# Nanobody design against a MoaD/ThiS family protein

The target is a MoaD/ThiS family protein from Sphingomonas chungangi, and the sequence used may cover just one domain of it. All structures and binding effects here come from model predictions, and experiments might show something different.

Target sequence: MKSIPWNDMAVLLVEAPGGREIAAEGTLRQMVNRIAARPPSEWHRFAISLPDRRVAPFAYENDDVVVLVDAIRRGADQPR

Starting nanobody (VHH): EVQLVESGGGLVQAGGSLRLSCVASGIDLSTAYMAWYRQPPGNERDWVATIYGDKLKYADSVKGRFTVSRDNAKNTLYLQMNSLEPEDTATYYCWDVTRNIWGQGTLVTVSS

Computed backbone of the complex, before any changes:
Amino acid sequence: MKSIPWNDMAVLLVEAPGGREIAAEGTLRQMVNRIAARPPSEWHRFAISLPDRRVAPFAYENDDVVVLVDAIRRGADQPR
Amino acid sequence: EVQLVESGGGLVQAGGSLRLSCVASGIDLSTAYMAWYRQPPGNERDWVATIYGDKLKYADSVKGRFTVSRDNAKNTLYLQMNSLEPEDTATYYCWDVTRNIWGQGTLVTVSS
């Protein structure tokens, strides 16, 4: 598993009737925690973009979200 | 339908200037979260600049040389590139951060 940039600036995105919208901004850790607090049946509605990032990945879509939630639940997001 | 079309690329001598345009349709750029990226030949995409509302950020390698601006009436995002160097040679893309939609790119070649 590549190093997940938990402290990078991230934008949480949600599918809404009028199209994809910004739900929150913060660290990647904070955005993944917001998703993890929702029932798993809702996770497909979310995506994350990393707008200032210098290397791939620049966005997490679809199954990437599940990988991130699994990682944070294992404590992989712990700060130094 | 959201569409981003970059233009303004070309061949330019080192020290020269170019202005790139990104014309958007299907979104309102005045409220959009947008970025410029570039992909040098044989390399991965690299961040250039981000604009969201009044917030502007630039990669260190382009600060003082590149400027992002927006013309809301034309729904167009601009990248003004001055003091160009051969290392700036790349395909330049605009990116809708919210929708994760990229333009098709415009090639900039800087010759020494």

Residues are numbered sequentially along each chain, without an antibody numbering scheme.

The starting design meets the target with its three CDR loops and one face of its framework. In CDR1, Tyr33 rests on target Val11 and Pro51. In CDR2, Tyr52 lies against target Ile22, while Thr50 forms a hydrogen bond and Lys57 a salt bridge with target Asp52. In CDR3, Trp95 and Val97 cover target Ser49, Pro51 and Phe58, Thr98 touches target Leu13 and Arg20, and Asn100 hydrogen-bonds to target Glu61.

From the framework, Tyr37, Arg45 and Trp102 gather around target Phe58. Binder Asp46 pairs with target Arg54, and binder Trp47 lies against target Asp52 and Arg54. Each round mutates the working design, meaning the best one so far, and is compared with it.

## Round 1: A35S and W95F

Binder Ala35, in CDR1, has no steady contact with the target, while Trp95 in CDR3 presses against target Ser49 and Phe58. They become serine and phenylalanine.

Computed binding goes down sharply, and the starting design stays. The variant has no reliable placement on the target, so its contacts cannot be read. Phenylalanine may be too small to fill the space the indole occupies, though the serine could also contribute.

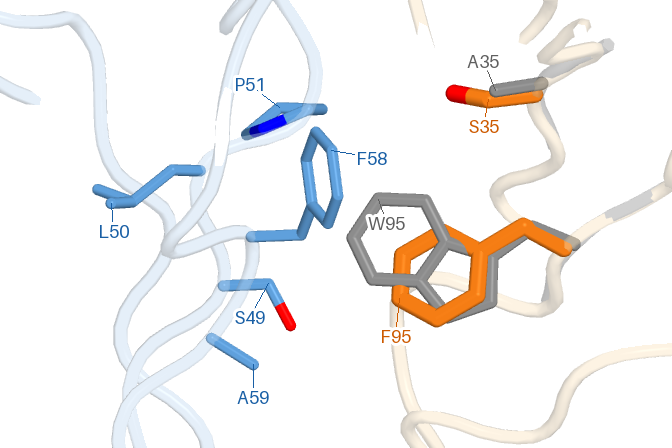
W95F and A35S near target Ser49, Pro51 and Phe58, with old side chains in gray, new ones in orange and target residues in blue. In every panel, a dashed line is a polar contact in that particular model; some don't hold up in repeat predictions, and the text doesn't count them.

## Round 2: T98L

Thr98 in CDR3 sits against target Leu13 and Arg20. Leucine replaces it with a longer, fully nonpolar side chain.

The mutation is predicted to be damaging and is dropped. The model no longer settles on a binding mode. Added hydrophobicity might seem a good match for target Leu13, so shape is a plausible problem: threonine branches at its beta carbon, next to the backbone, and leucine branches one carbon farther out.

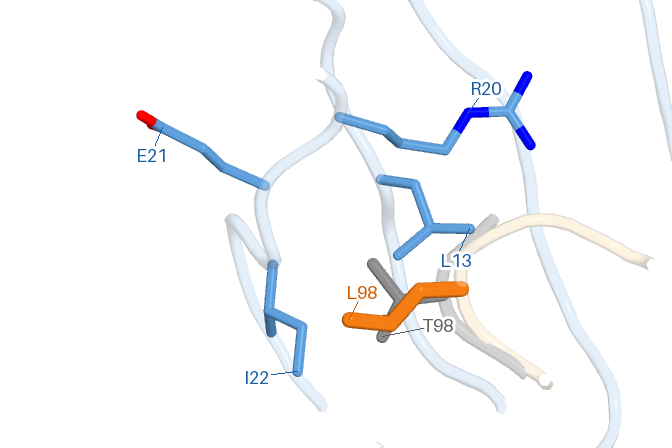
T98L beside target Leu13, Arg20 and Ile22.

## Round 3: Y33R

The ring of Tyr33 in CDR1 covers target Val11 and Pro51. This round exchanges it for arginine.

The variant ranks worse, so Tyr33 stays. Its position on the target is uncertain. Valine and proline offer a nonpolar surface that suits an aromatic ring, and a flexible, charged side chain probably covers it poorly.

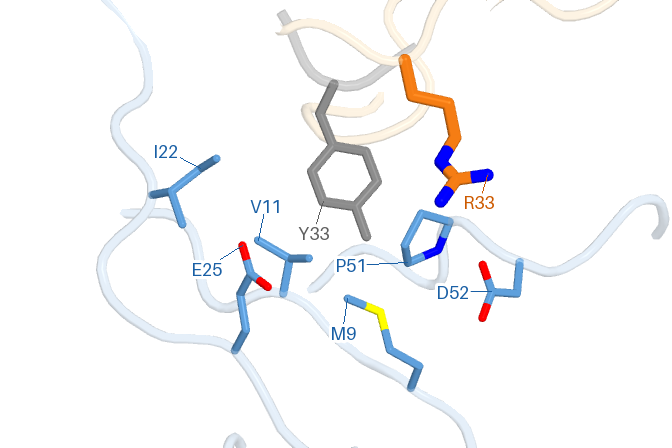
Y33R with target Val11, Pro51 and their neighbors.

## Round 4: W95M and T98L

Two CDR3 residues change together. Trp95, which contacts target Ser49 and Phe58, becomes methionine, and Thr98, which contacts target Leu13 and Arg20, becomes leucine.

The pair is predicted to destabilize the complex severely and is discarded. No trustworthy bound arrangement emerges. T98L alone gives a smaller setback, which suggests that methionine adds to the cost, perhaps because it lacks the broad, rigid face of tryptophan.

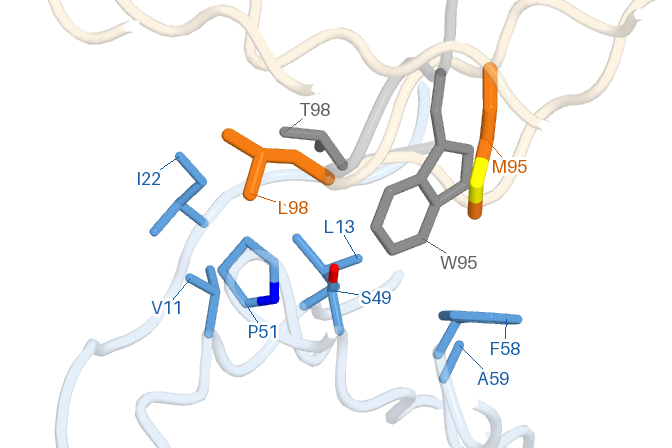
W95M and T98L among target Leu13, Ile22, Ser49 and Phe58.

## Round 5: T50D and V97L

Thr50 in CDR2 hydrogen-bonds to target Asp52. Val97 in CDR3 touches target Pro51 and makes a backbone hydrogen bond to target Ser49. The mutations put aspartate and leucine in their places.

Together they are expected to reduce affinity greatly, and neither is kept. The model cannot place this variant with confidence. An aspartate facing target Asp52 would trade a hydrogen bond for charge repulsion, and leucine might crowd the close backbone contact, but the two effects cannot be separated.

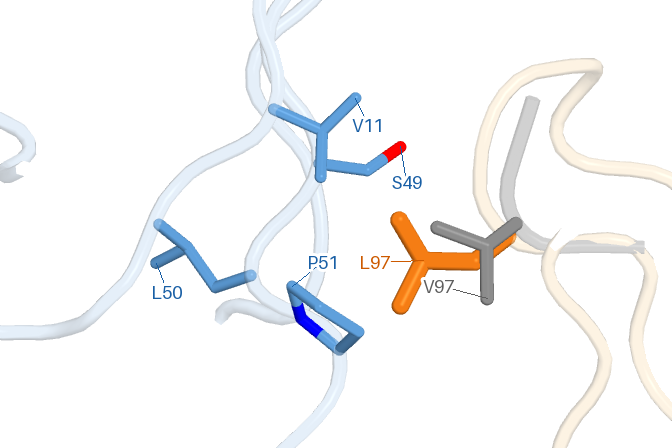
V97L near target Ser49 and Pro51, with the variant laid onto the earlier design's pose.

## Round 6: W95S and T98Q

Binder Trp95, on target Ser49 and Phe58, changes to serine. Binder Thr98, on target Leu13 and Arg20, changes to glutamine.

This variant ranks far worse, leaving the working design as it is. There is no dependable pose to inspect. Serine removes nearly all of the tryptophan's packing surface, and glutamine brings a long polar side chain next to target Leu13. Either could explain the loss.

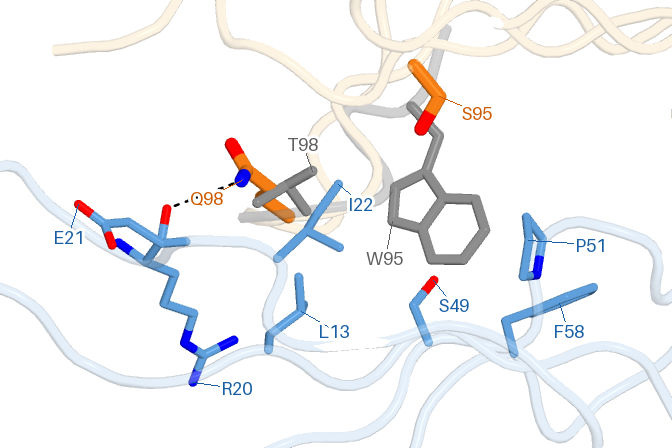
W95S and T98Q near target Leu13, Arg20, Ser49 and Phe58.

## Round 7: Y33T

Binder Tyr33, the ring over target Val11 and Pro51, is shortened to threonine.

Computed binding falls steeply, and the mutation is set aside. The docking is again unresolved. Threonine is uncharged but probably too short to span the patch. Taken with the arginine result, this suggests that the site favors the flat aromatic ring itself.

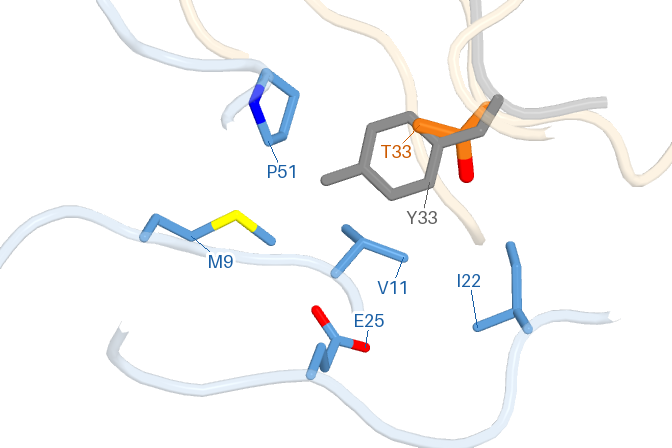
Y33T near target Val11, Ile22 and Pro51.

## Round 8: Y52R

Tyr52 in CDR2 leans on Ile22, in a strand of the target. It becomes arginine.

The mutation is predicted to be advantageous and enters the working design. Binder Arg52 forms a salt bridge with target Glu25, and binder Trp47 picks up a hydrogen bond to target Asp52. Arginine has the length and charge to engage an acidic residue that tyrosine leaves unused, which probably outweighs the lost packing on target Ile22.

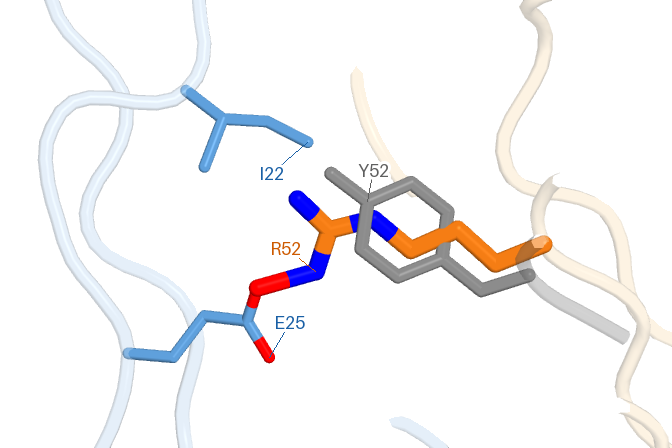
Y52R with target Ile22 and Glu25.

## Round 9: T50G and R99K

Binder Thr50, hydrogen-bonded to target Asp52, becomes glycine. Arg99 in CDR3, which only grazes target Arg20, becomes lysine.

The combination is predicted to be highly damaging and is not carried forward. It yields no convincing bound pose. Lysine preserves the charge at a marginal contact, whereas glycine removes the hydroxyl that serves target Asp52. T50G is therefore the likelier cause, although it is not tested alone.

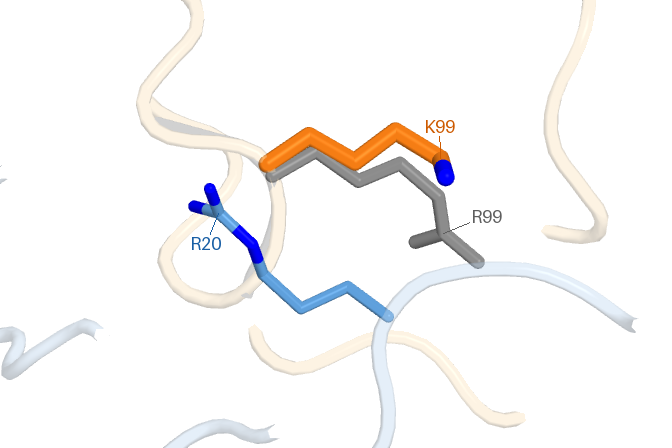
R99K beside target Arg20.

## Round 10: Y33R

Arginine again replaces binder Tyr33 over target Val11 and Pro51, this time in a design that carries Arg52.

Computed binding drops by a wide margin, and tyrosine is retained. As before, the model finds no secure placement. The salt bridge to target Glu25 apparently cannot make up for losing the ring. Arginine helps the prediction at binder position 52 and hurts it here, so its value seems to depend on the surface it faces.

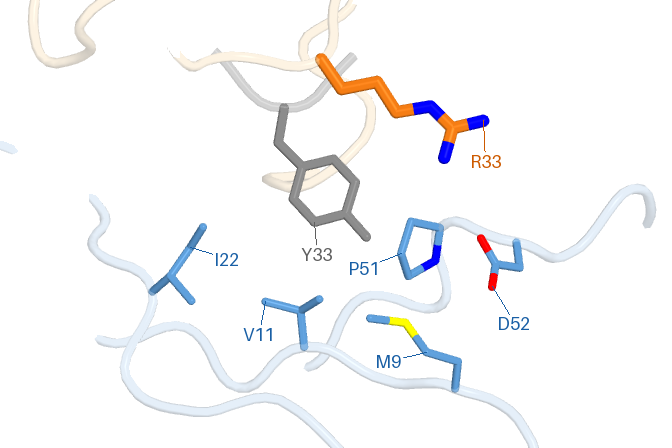
Y33R in the Arg52 design, near target Val11, Ile22 and Pro51.

## Round 11: T98V and R99Q

In the working design, Thr98 touches target Leu13 and Arg20 and makes a backbone hydrogen bond to the latter. Binder Arg99 just brushes the same arginine. They become valine and glutamine.

The pair is expected to enhance affinity, and both mutations are adopted. Binder Val98 keeps the threonine's contacts and adds packing on target Ile22, while Gln99 remains peripheral. Valine preserves the beta-branched shape and swaps a hydroxyl for a methyl, which should suit this nonpolar patch. Glutamine may also ease repulsion from target Arg20, so the credit cannot be assigned to either alone.

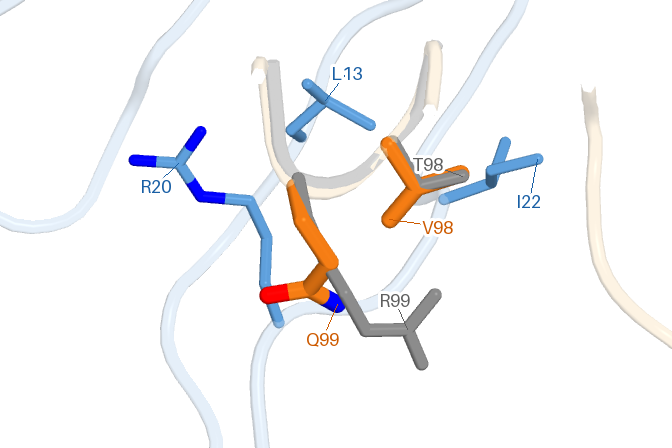
T98V and R99Q with target Leu13, Arg20 and Ile22.

## Round 12: V98I

Binder Val98 nestles against target Leu13, Arg20 and Ile22, with its backbone bonded to Arg20. Isoleucine extends the side chain by one carbon.

The mutation is predicted to be tolerated, with essentially no change, so Val98 stays. Isoleucine reproduces the same contacts. Its isomer leucine ranks worse than threonine in round 2, on an earlier design, which hints that beta-branching matters more here than size.

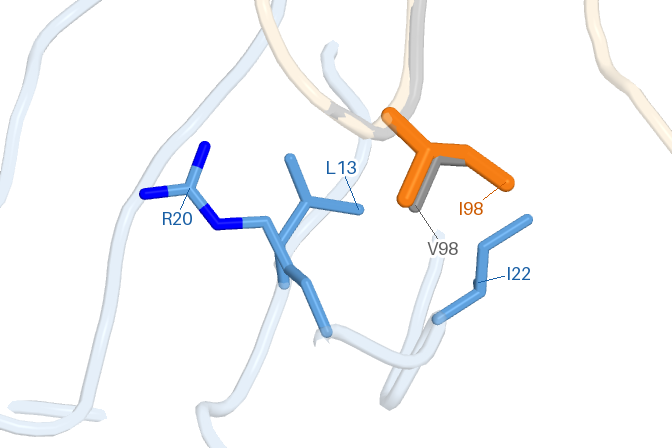
V98I against target Leu13, Arg20 and Ile22.

## Round 13: W95Y

Binder Trp95 now spans target Ser49, Pro51 and Phe58. Tyrosine takes its place.

The exchange is predicted to destabilize the complex strongly and is rejected. Tyr95 makes only glancing contact with target Ser49, Phe58 and Ala59, and binder Tyr37 loses its hydrogen bond to the backbone of target Arg53. This single mutation indicates that an aromatic ring is not enough. The larger indole probably fills the site and helps seat the neighboring framework, consistent with the earlier variants at this position.

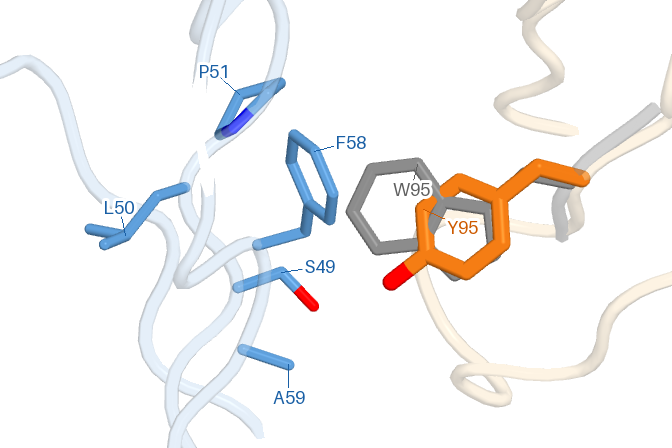
W95Y near target Ser49, Pro51, Phe58 and Ala59.

## Round 14: K57N and V98R

Lys57 in CDR2 forms a salt bridge with target Asp52, and binder Val98 contacts target Leu13, Arg20 and Ile22. They change to asparagine and arginine.

The variant ranks much worse, and both original residues remain. Asn57 hardly reaches target Asp52. Arg98 still touches target Leu13 and Ile22 but loses both the packing and the backbone hydrogen bond with target Arg20, possibly through repulsion between like charges. The two losses may each contribute.

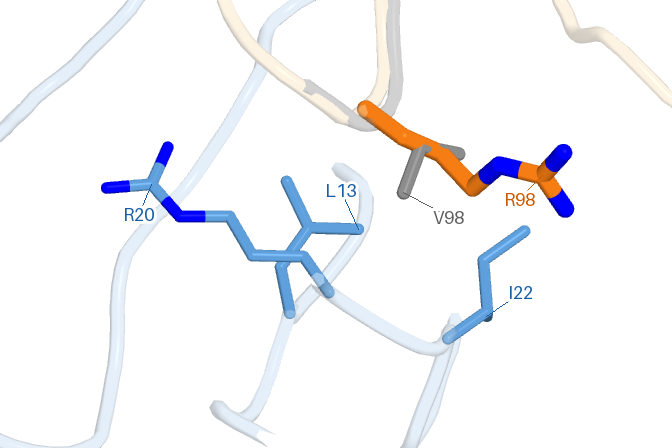
V98R with target Leu13, Arg20 and Ile22.

## Round 15: R52S

Binder Arg52, paired with target Glu25, is cut back to serine.

Computed binding goes down, so the arginine stays. Ser52 has no lasting contact with the target, and binder Trp95 loses its packing on target Pro51. Serine offers neither arginine's charge nor tyrosine's bulk, which supports the salt bridge as the reason for the predicted gain in round 8.

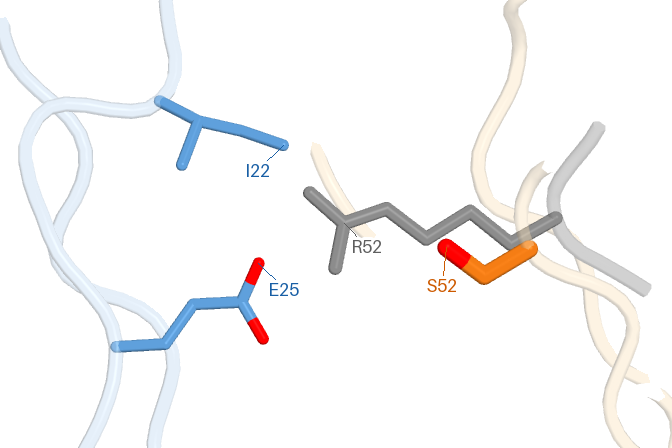
R52S near target Ile22 and Glu25.

## Round 16: D28N and L29S

Asp28 and Leu29 lie in CDR1, and neither touches the target consistently. They become asparagine and serine.

The pair is predicted to stabilize the complex and joins the working design. Binder Asn28 hydrogen-bonds to the backbone of Gly18, in a target loop, while Ser29 still has no steady contact. Unlike aspartate, asparagine can donate a hydrogen bond to a backbone carbonyl, which may explain the gain. Serine could also help by changing how CDR1 sits, and neither mutation is tested separately.

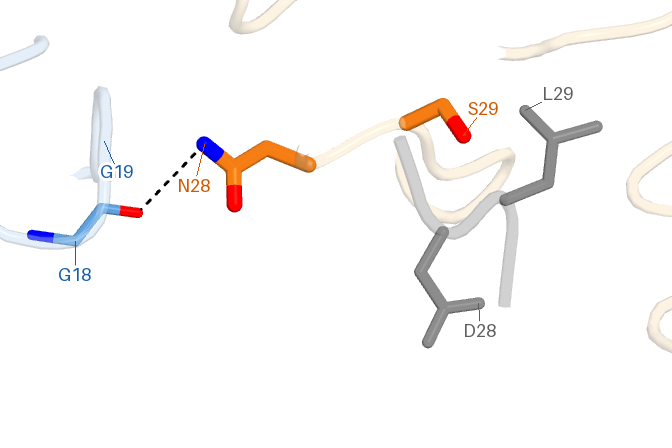
D28N and L29S near target Gly18 and Gly19, with the old binder laid onto the new pose.

## The final design

The best design overall is the one from round 16, carrying D28N, L29S, Y52R, T98V and R99Q. It ranks far better than the start, and its interface is predicted with confidence.

Final nanobody: EVQLVESGGGLVQAGGSLRLSCVASGINSSTAYMAWYRQPPGNERDWVATIRGDKLKYADSVKGRFTVSRDNAKNTLYLQMNSLEPEDTATYYCWDVVQNIWGQGTLVTVSS

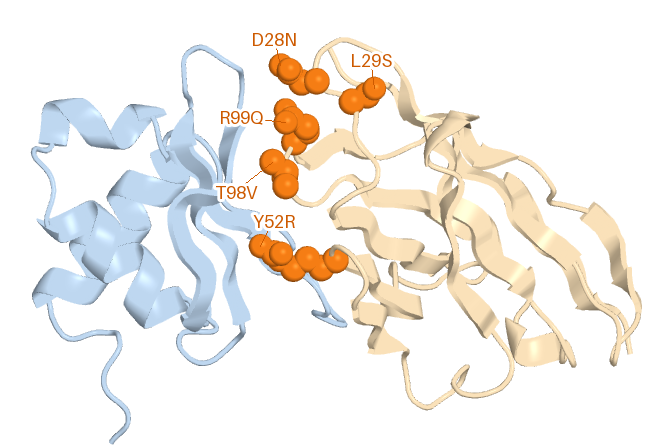
The final complex, with the target in pale blue, the binder in pale orange and side chains that differ from the start as orange spheres.

## What this target wants from a binder

The predictions favor two large aromatics at the core: binder Trp95 over target Ser49, Leu50, Pro51 and Phe58, and binder Tyr33 over target Val11, Ile22 and Pro51. Every variant that replaces either ranks worse. At binder position 98 they favor a nonpolar, beta-branched residue, valine or isoleucine, against target Leu13, Arg20 and Ile22.

Around that core, the predictions favor matched polar partners. Binder Arg52 pairs with target Glu25, and binder Thr50 and Lys57 serve target Asp52. Binder Asn28 reaches the backbone of target Gly18. Support for positions 28, 50 and 57 comes only from paired mutations. The framework contacts with target Arg54 and Phe58, and the bond from binder Asn100 to target Glu61, persist but are never tested directly.

The modelled results argue against shrinking the core aromatics, putting arginine at binder position 33, using leucine at 98 or shortening Arg52. More tentatively, they discourage stripping target Asp52 of its partners or placing like charges opposite target Asp52 and Arg20.